# Designing a minibinder against ClpS

The target is the ATP-dependent Clp protease adaptor ClpS, from the Terrabacteria group.

Target sequence: MYNVMLWNDDHNDMAEVVMALMTVCHLGAQAAASVMLQAHKAGKAVAKTSPLEHAEMYRDGLESKGLTATIEPV

Starting binder: MEKFLAALAKAESPATAKKFKRRFTEFLSKLKERIDNGEDDDDGDDDDESYNRIFRSVLRELGFTDADIAEFWRLLDVAAEAYLAANQ

Co-folded model of the target and the binder:
């Protein structure tokens, strides 16, 4: 299992972050807002936890939206 | 954002999408203000319950009723679903 990490980026609007999390990672609205806010407050947040191949897909999807994302083993 | 709002307008109505755009913008602006100023209402806990309390507090400060808050989150979910259906 791998954590998909979203990193805070001063260049992205909060709205774009929420929308990317909802459309790429399929998070519900409140969960997406929470992840966005945690990344803003703490510098990073776990957007999703999944098997490696899915985690790579989520990371790539978030990066395609201009966000900074990495994957880490749990 | 414009594709997201266009999808919402199609799924609900142009009037609903216009109102939602204003409310979502106000919510995020107020939220950013609170976090940048370090003014939270929680006990410093970073779990999902703490964030949900912050979200509710911000929305109530903007004059939302409980029904308005529920509708706000519903419309955000609808917009995302409509966007995905339109932009697969």
């Amino acid at each position: 299992m791998y954590n998909v990490m979203l990193w805070n980026d001063d260049h992205n609007d909060m709205a774009e972050v929420v929308m990317a999390l909802m459309t790429v990672c399929h998070l519900g609205a409140q969960a997406a807002a929470s992840v966005m806010l945690q990344a803003h407050k703490a510098g990073k947040a776990v957007a999703k936890t999944s098997p490696l191949e899915h985690a790579e897909m989520y990371r790539d999807g978030l990066e395609s939206k201009g966000l900074t994302a990495t994957i880490e083993p749990v | 954002m414009e594709k997201f709002l266009a999808a919402l307008a199609k799924a609900e109505s142009p009037a609903t999408a216009k109102k939602f755009k204003r409310r979502f913008t106000e919510f995020l602006s107020k939220l950013k203000e609170r976090i940048d100023n370090g003014e939270d209402d929680d006990d410093g806990d970073d779990d999902d319950e703490s964030y949900n309390r912050i979200f509710r507090s911000v929305l109530r400060e903007l004059g939302f009723t409980d029904a308005d808050i529920a509708e706000f989150w519903r419309l955000l979910d609808v917009a995302a679903e409509a966007y995905l259906a339109a932009n697969q």

Every structure and binding outcome here is a computed prediction, and none has been measured.

Trial 1. We change binder Lys19 to Arg, and the prediction is essentially no change in affinity. Neither side chain makes a steady contact with the target from this spot on helix 2. The starting design remains our baseline.

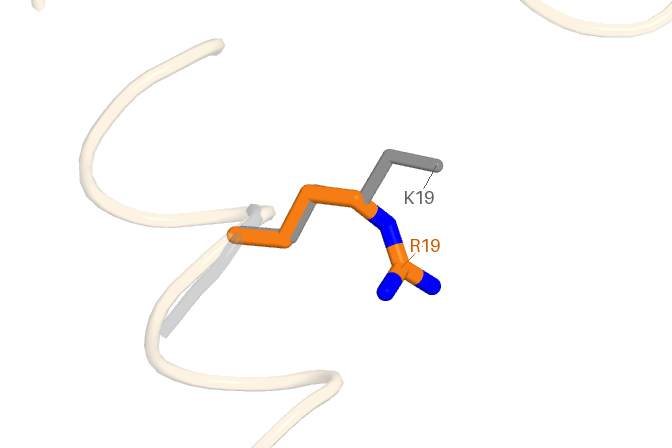
Lys19 to Arg, with no target residue close enough to draw; close-ups show old side chains in gray, new ones in orange and target residues in blue. Each close-up shows one of several predicted models, with close polar atoms joined by dashes; the text follows the consensus of the predictions, so the two can differ.

Trial 2. Once we change binder Ile35 to Val, Phe55 to His, Asp77 to Ser and Leu84 to Trp, the predicted interaction is undermined. His55 and Trp84 add hydrogen bonds to the target's Ser34 and Thr23, respectively. But the shorter Val35 loses the target's Leu37, and Ser77 drops a hydrogen bond to the backbone of its Ala29. We cannot assign the loss to any one mutation.

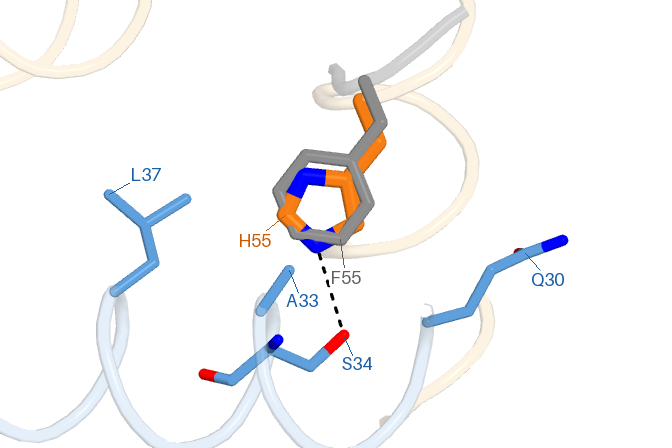
Phe55 to His, with target Gln30, Ala33, Ser34 and Leu37.

Trial 3. With binder Asp45 to Gly, we expect binding to be neither stronger nor weaker. This loop position has no lasting target contact before or after, so we keep the baseline.

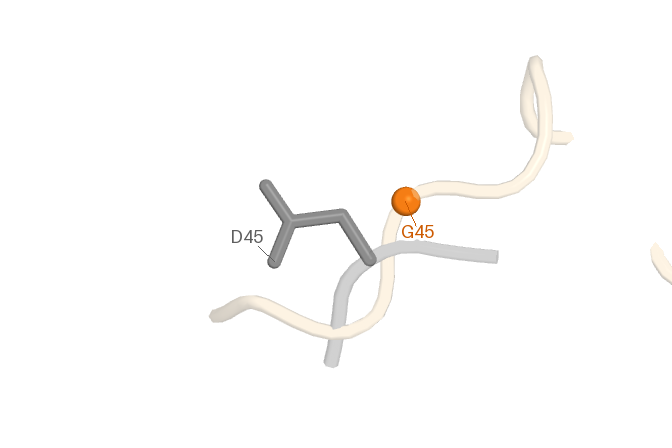
Asp45 to Gly, with no target residue near enough to show.

Trial 4. Together, binder Leu31 to Asn, Lys32 to Ala, Phe55 to Ser and Ala80 to Gly give a predicted affinity far below the baseline's. The original residues cover the target's Met14, Met22, Ala33, Ser34 and Leu37. Stripping away so much nonpolar surface may harm both interface and fold, but the binder cannot be placed reliably, so we have no new contacts to read.

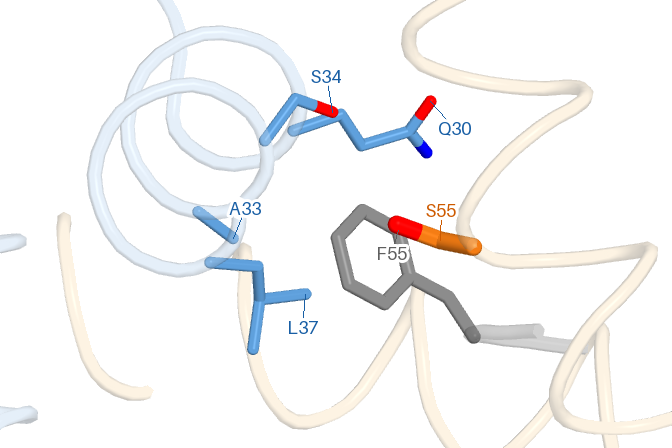
Phe55 to Ser, with target Gln30, Ala33, Ser34 and Leu37.

Trial 5. Given binder Leu84 to Ile, we would expect binding to be about unaltered. Both hydrophobic side chains rest on the target's Thr23 from helix 4. Isoleucine also reaches target His26, and binder Tyr83 gains a hydrogen bond to target Lys65, yet the extra contacts bring no evident benefit.

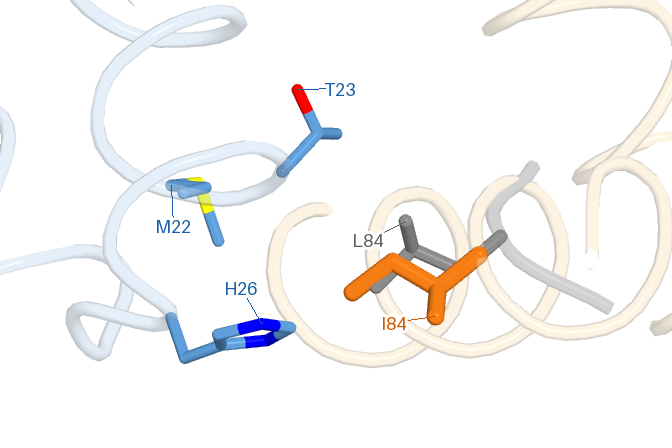
Leu84 to Ile, with target Met22, Thr23 and His26.

Trial 6. Changing binder Glu26 to Asp yields no appreciable shift in computed affinity. The acid gets shorter at a helix 2 position that does not steadily engage the target. Our baseline is still the starting design.

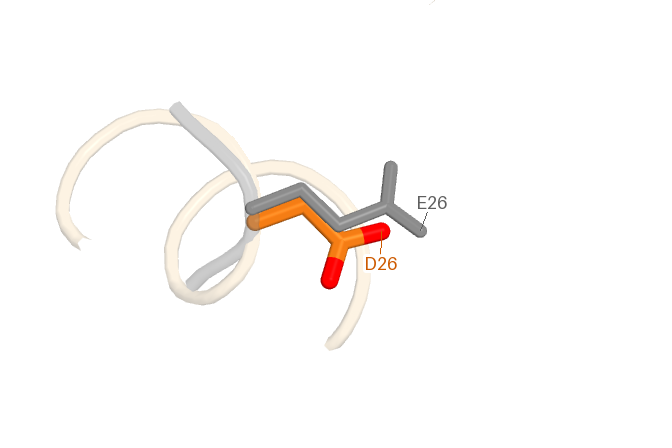
Glu26 to Asp, with no target residue within drawing range.

Trial 7. Once we combine binder Glu26 to Asp, Asp46 to Asn, Tyr51 to His and Leu84 to Ile, the modelled interaction is strengthened. On helix 3, His51 keeps tyrosine's packing against the target's Ser34, Leu37 and Gln38, and adds hydrogen bonds to Ser34's side chain and backbone. In the loop, Asn46 trades a salt bridge with target Lys41 for contact with Gln38. The other two mutations were neutral alone, so positions 46 and 51 are the likelier contributors, though we cannot separate them. All four enter the baseline.

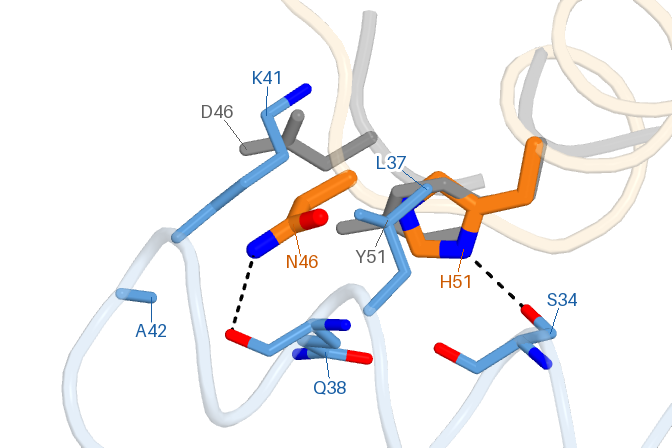
Tyr51 to His and Asp46 to Asn, with target Ser34, Leu37, Gln38, Lys41 and Ala42.

Trial 8. There is reason to expect that binder Phe4 to Tyr makes binding stronger. Either ring lies against the target's Met19 from helix 1, and the added hydroxyl shows no hydrogen bond to the target. Binder Leu76 now also meets Met19, hinting at a snugger fit, though the contacts explain little more. We carry Tyr4 forward.

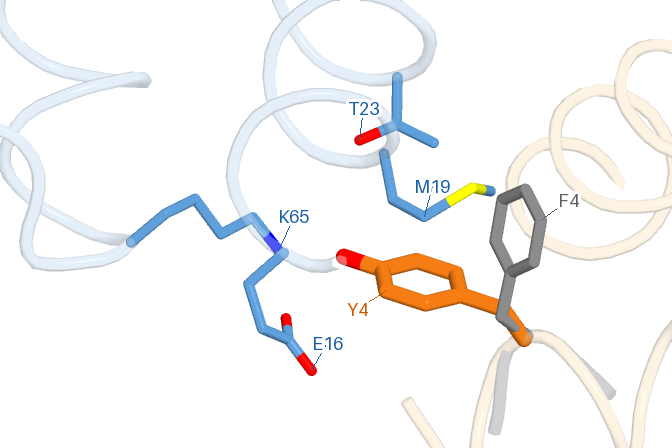
Phe4 to Tyr, with target Glu16, Met19, Thr23 and Lys65.

Trial 9. The affinity predicted with binder Lys3 to Leu, Tyr4 to Phe, Leu28 to Asn and Asn46 to Gly trails the baseline's by a wide margin. Leu3 removes a positive charge near target Lys65, which should be welcome. However, polar Asn28 loses the target's Met14, Gly46 gives up a hydrogen bond to its Gln38, and Phe4 undoes our last gain. These losses plausibly add up.

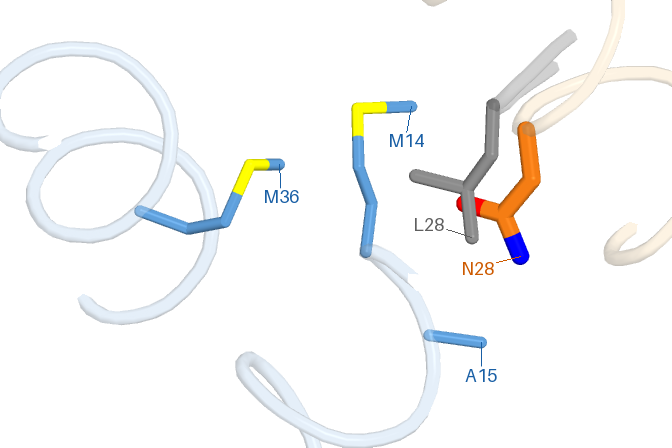
Leu28 to Asn, with target Met14, Ala15 and Met36.

Trial 10. Given binder Tyr4 to Phe, Asn46 to Asp, His51 to Asn and Asn52 to Tyr, we would expect diminished binding. Asn51 keeps the hydrogen bonds to target Ser34 and adds one to Lys41, while Tyr52 settles against the target's Gln30 and Ser34. But positions 46 and 51 both largely let go of target Gln38. Losing Tyr4 may itself account for some of the decline.

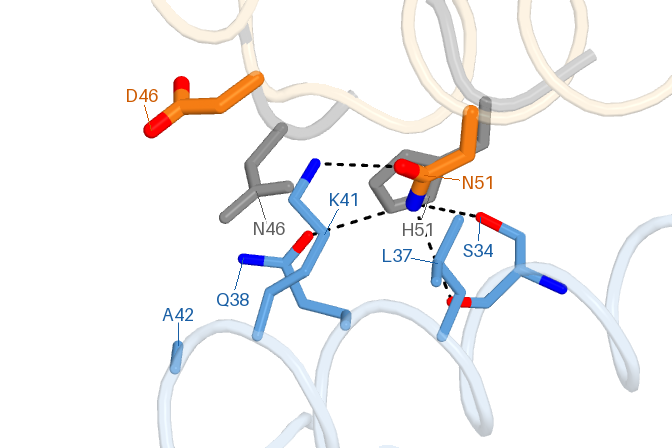
His51 to Asn and Asn46 to Asp, with target Ser34, Leu37, Gln38, Lys41 and Ala42.

Trial 11. Taking binder Tyr4 to Trp brings a predicted loss in affinity. The larger ring still meets the target's Met19 and even hydrogen-bonds to its Glu16, but binder Met1 and Leu76 both lose Met19. Of the three rings, tyrosine seems to let its neighbors fit best.

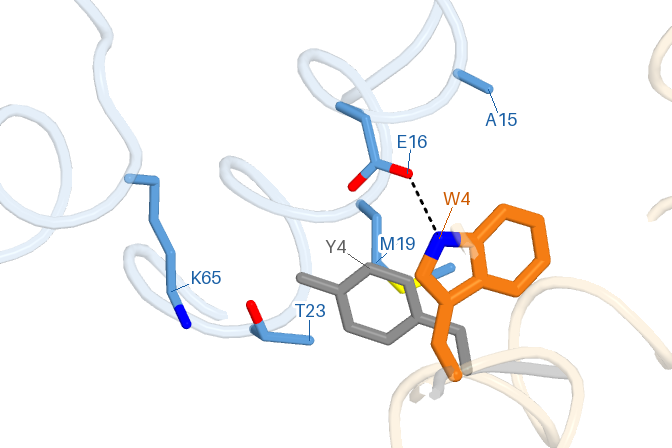
Tyr4 to Trp, with target Ala15, Glu16, Met19, Thr23 and Lys65.

Trial 12. Once binder Asp40 goes to Glu, Asn46 to His, Phe55 to His and Leu76 to Tyr, the computed interaction is severely undermined. Glu40 holds no contact, His46 abandons target Gln38, and His55 loses target Leu37. Tyr76 adds the target's Val18 to leucine's partners, Met19, Met22 and Ala29, but binder Phe24 loses Val18. Crowding is one possible cause among several.

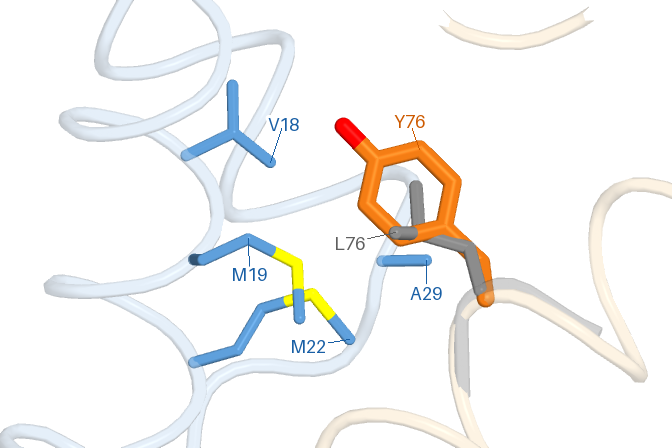
Leu76 to Tyr, with target Val18, Met19, Met22 and Ala29.

Trial 13. We expect binder Met1 to Tyr, Ile35 to Tyr, Asn46 to Asp and Asn52 to His to make binding much weaker. Tyr1 leaves the target's Met19 for Ala15 and Glu16. Tyr35 hydrogen-bonds to the backbone of target Lys41 but loses Leu37, and Asp46 only grazes target Gln38. His52 gains target Gln30, yet the new contacts apparently cannot replace the old.

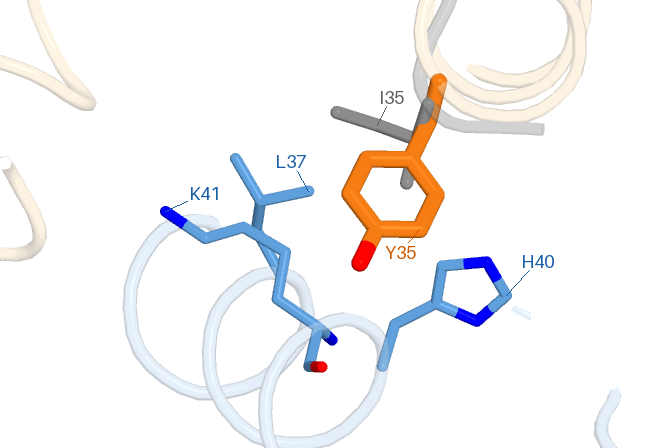
Ile35 to Tyr, with target Leu37, His40 and Lys41.

Trial 14. The modelled affinity with binder Lys32 to His roughly equals the baseline's. Both residues lean on the target's Met14 from helix 2, suggesting that a full positive charge is unnecessary here. Binder Ile35 slips off target Lys41 at no clear cost. We keep Lys32.

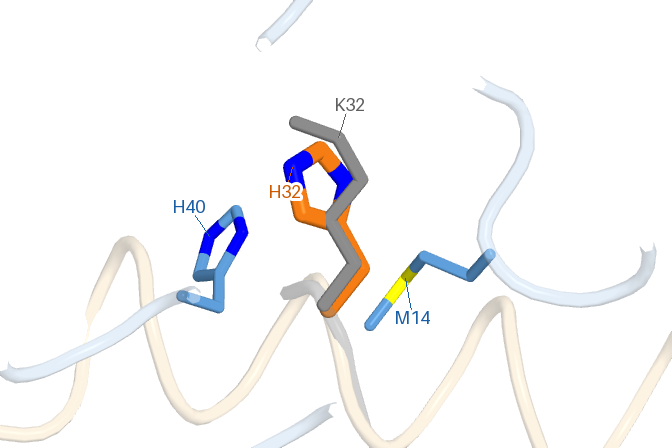
Lys32 to His, with target Met14 and His40.

Trial 15. Given binder Asp77 to Pro, predicted binding is diminished. Proline touches the target's Met22 and Ala29, but cannot make aspartate's hydrogen bond to the Ala29 backbone. It may also distort helix 4, where neighboring Leu76 loses target Met19. Serine lost the same bond in trial 2, consistent with that bond mattering.

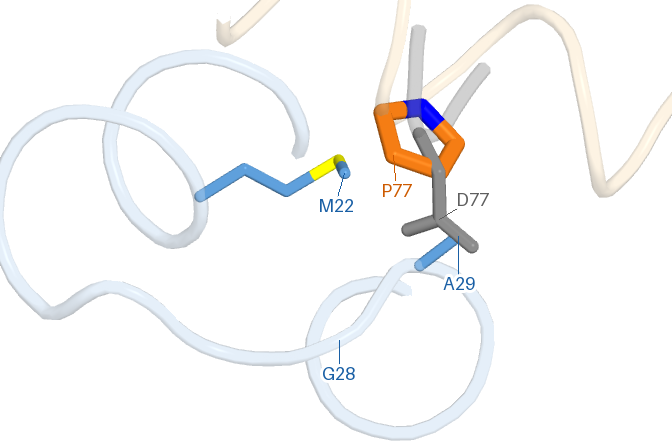
Asp77 to Pro, with target Met22, Gly28 and Ala29.

Trial 16. Switching binder Asp48 to Val leaves predicted affinity about where it was. Valine gives up a hydrogen bond from helix 3 to the target's Ser34, and binder Asn46 loses its bond to target Gln38 while gaining contact with Lys41. Neither bond looks essential, and the baseline stands.

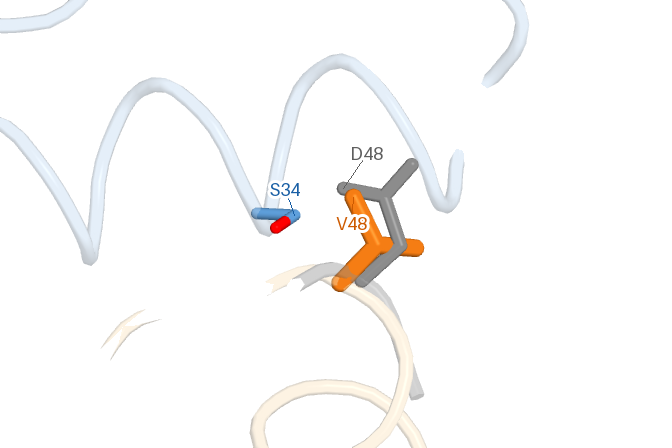
Asp48 to Val, with target Ser34.

Trial 17. Once binder Ile35 goes to Gln, the predicted interaction is essentially preserved. Glutamine retains all three target partners: Leu37, His40 and Lys41. Valine and tyrosine both lost Leu37, so fit may matter more here than hydrophobicity. Ile35 stays.

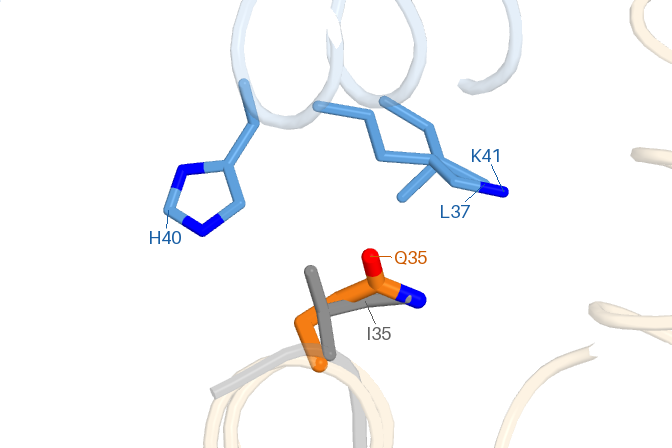
Ile35 to Gln, with target Leu37, His40 and Lys41.

Trial 18. With binder Asp36 to Pro, Asp45 to Arg, Leu76 to Phe and Ala79 to Val, we expect far weaker binding. Phe76 adds target Val18 and Val79 meets target Met19, while binder Trp73 loses target Ala33. The extra bulk may shift helix 4, but Pro36 could equally disturb helix 2, and Arg45 puts a positive charge near target Lys41.

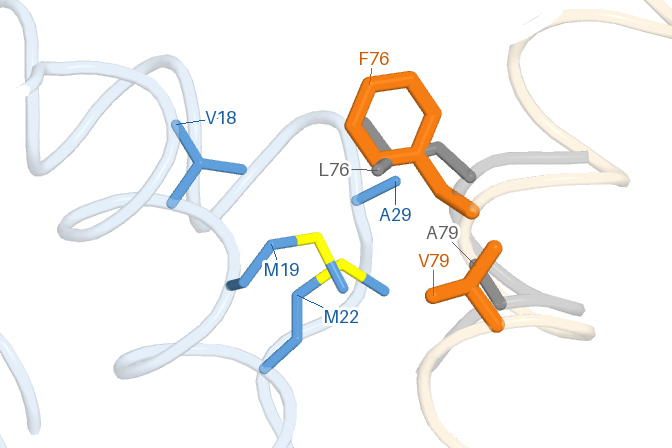
Leu76 to Phe and Ala79 to Val, with target Val18, Met19, Met22 and Ala29.

The best design is the baseline from trial 8, carrying Phe4 to Tyr, Glu26 to Asp, Asp46 to Asn, Tyr51 to His and Leu84 to Ile. Its interface is modelled with confidence, and its predicted binding is far better than the starting design's.

Final binder: MEKYLAALAKAESPATAKKFKRRFTDFLSKLKERIDNGEDDDDGDNDDESHNRIFRSVLRELGFTDADIAEFWRLLDVAAEAYIAANQ

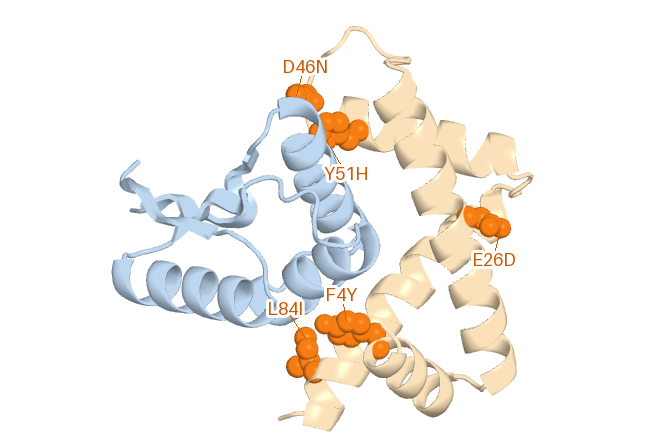
The final complex, with the target in pale blue, the binder in pale orange and side chains that differ from the start as orange spheres.

So what does this target want? The predictions favor close-fitting, largely nonpolar cover for its Met14, Met19, Met22, Ala33 and Leu37, supplied by binder Tyr4, Leu28, Phe55, Trp73, Leu76 and Ala80. Binder Phe24, Tyr83 and Ile84 extend that surface. Tyrosine is the preferred ring at position 4, whereas position 32 tolerates histidine and position 35 glutamine.

They also favor polar groups in particular places: binder Asp77 at the backbone of target Ala29 and, as a pair, His51 and Asn46 along target Ser34 and Gln38. They argue against tryptophan at 4 and proline at 77. More tentatively, since these came only with other mutations, they discourage aromatic rings at 76 and polar replacements at 28, 31 and 55. Extra contacts alone do not reliably improve predicted binding, particularly when the existing packing gives way.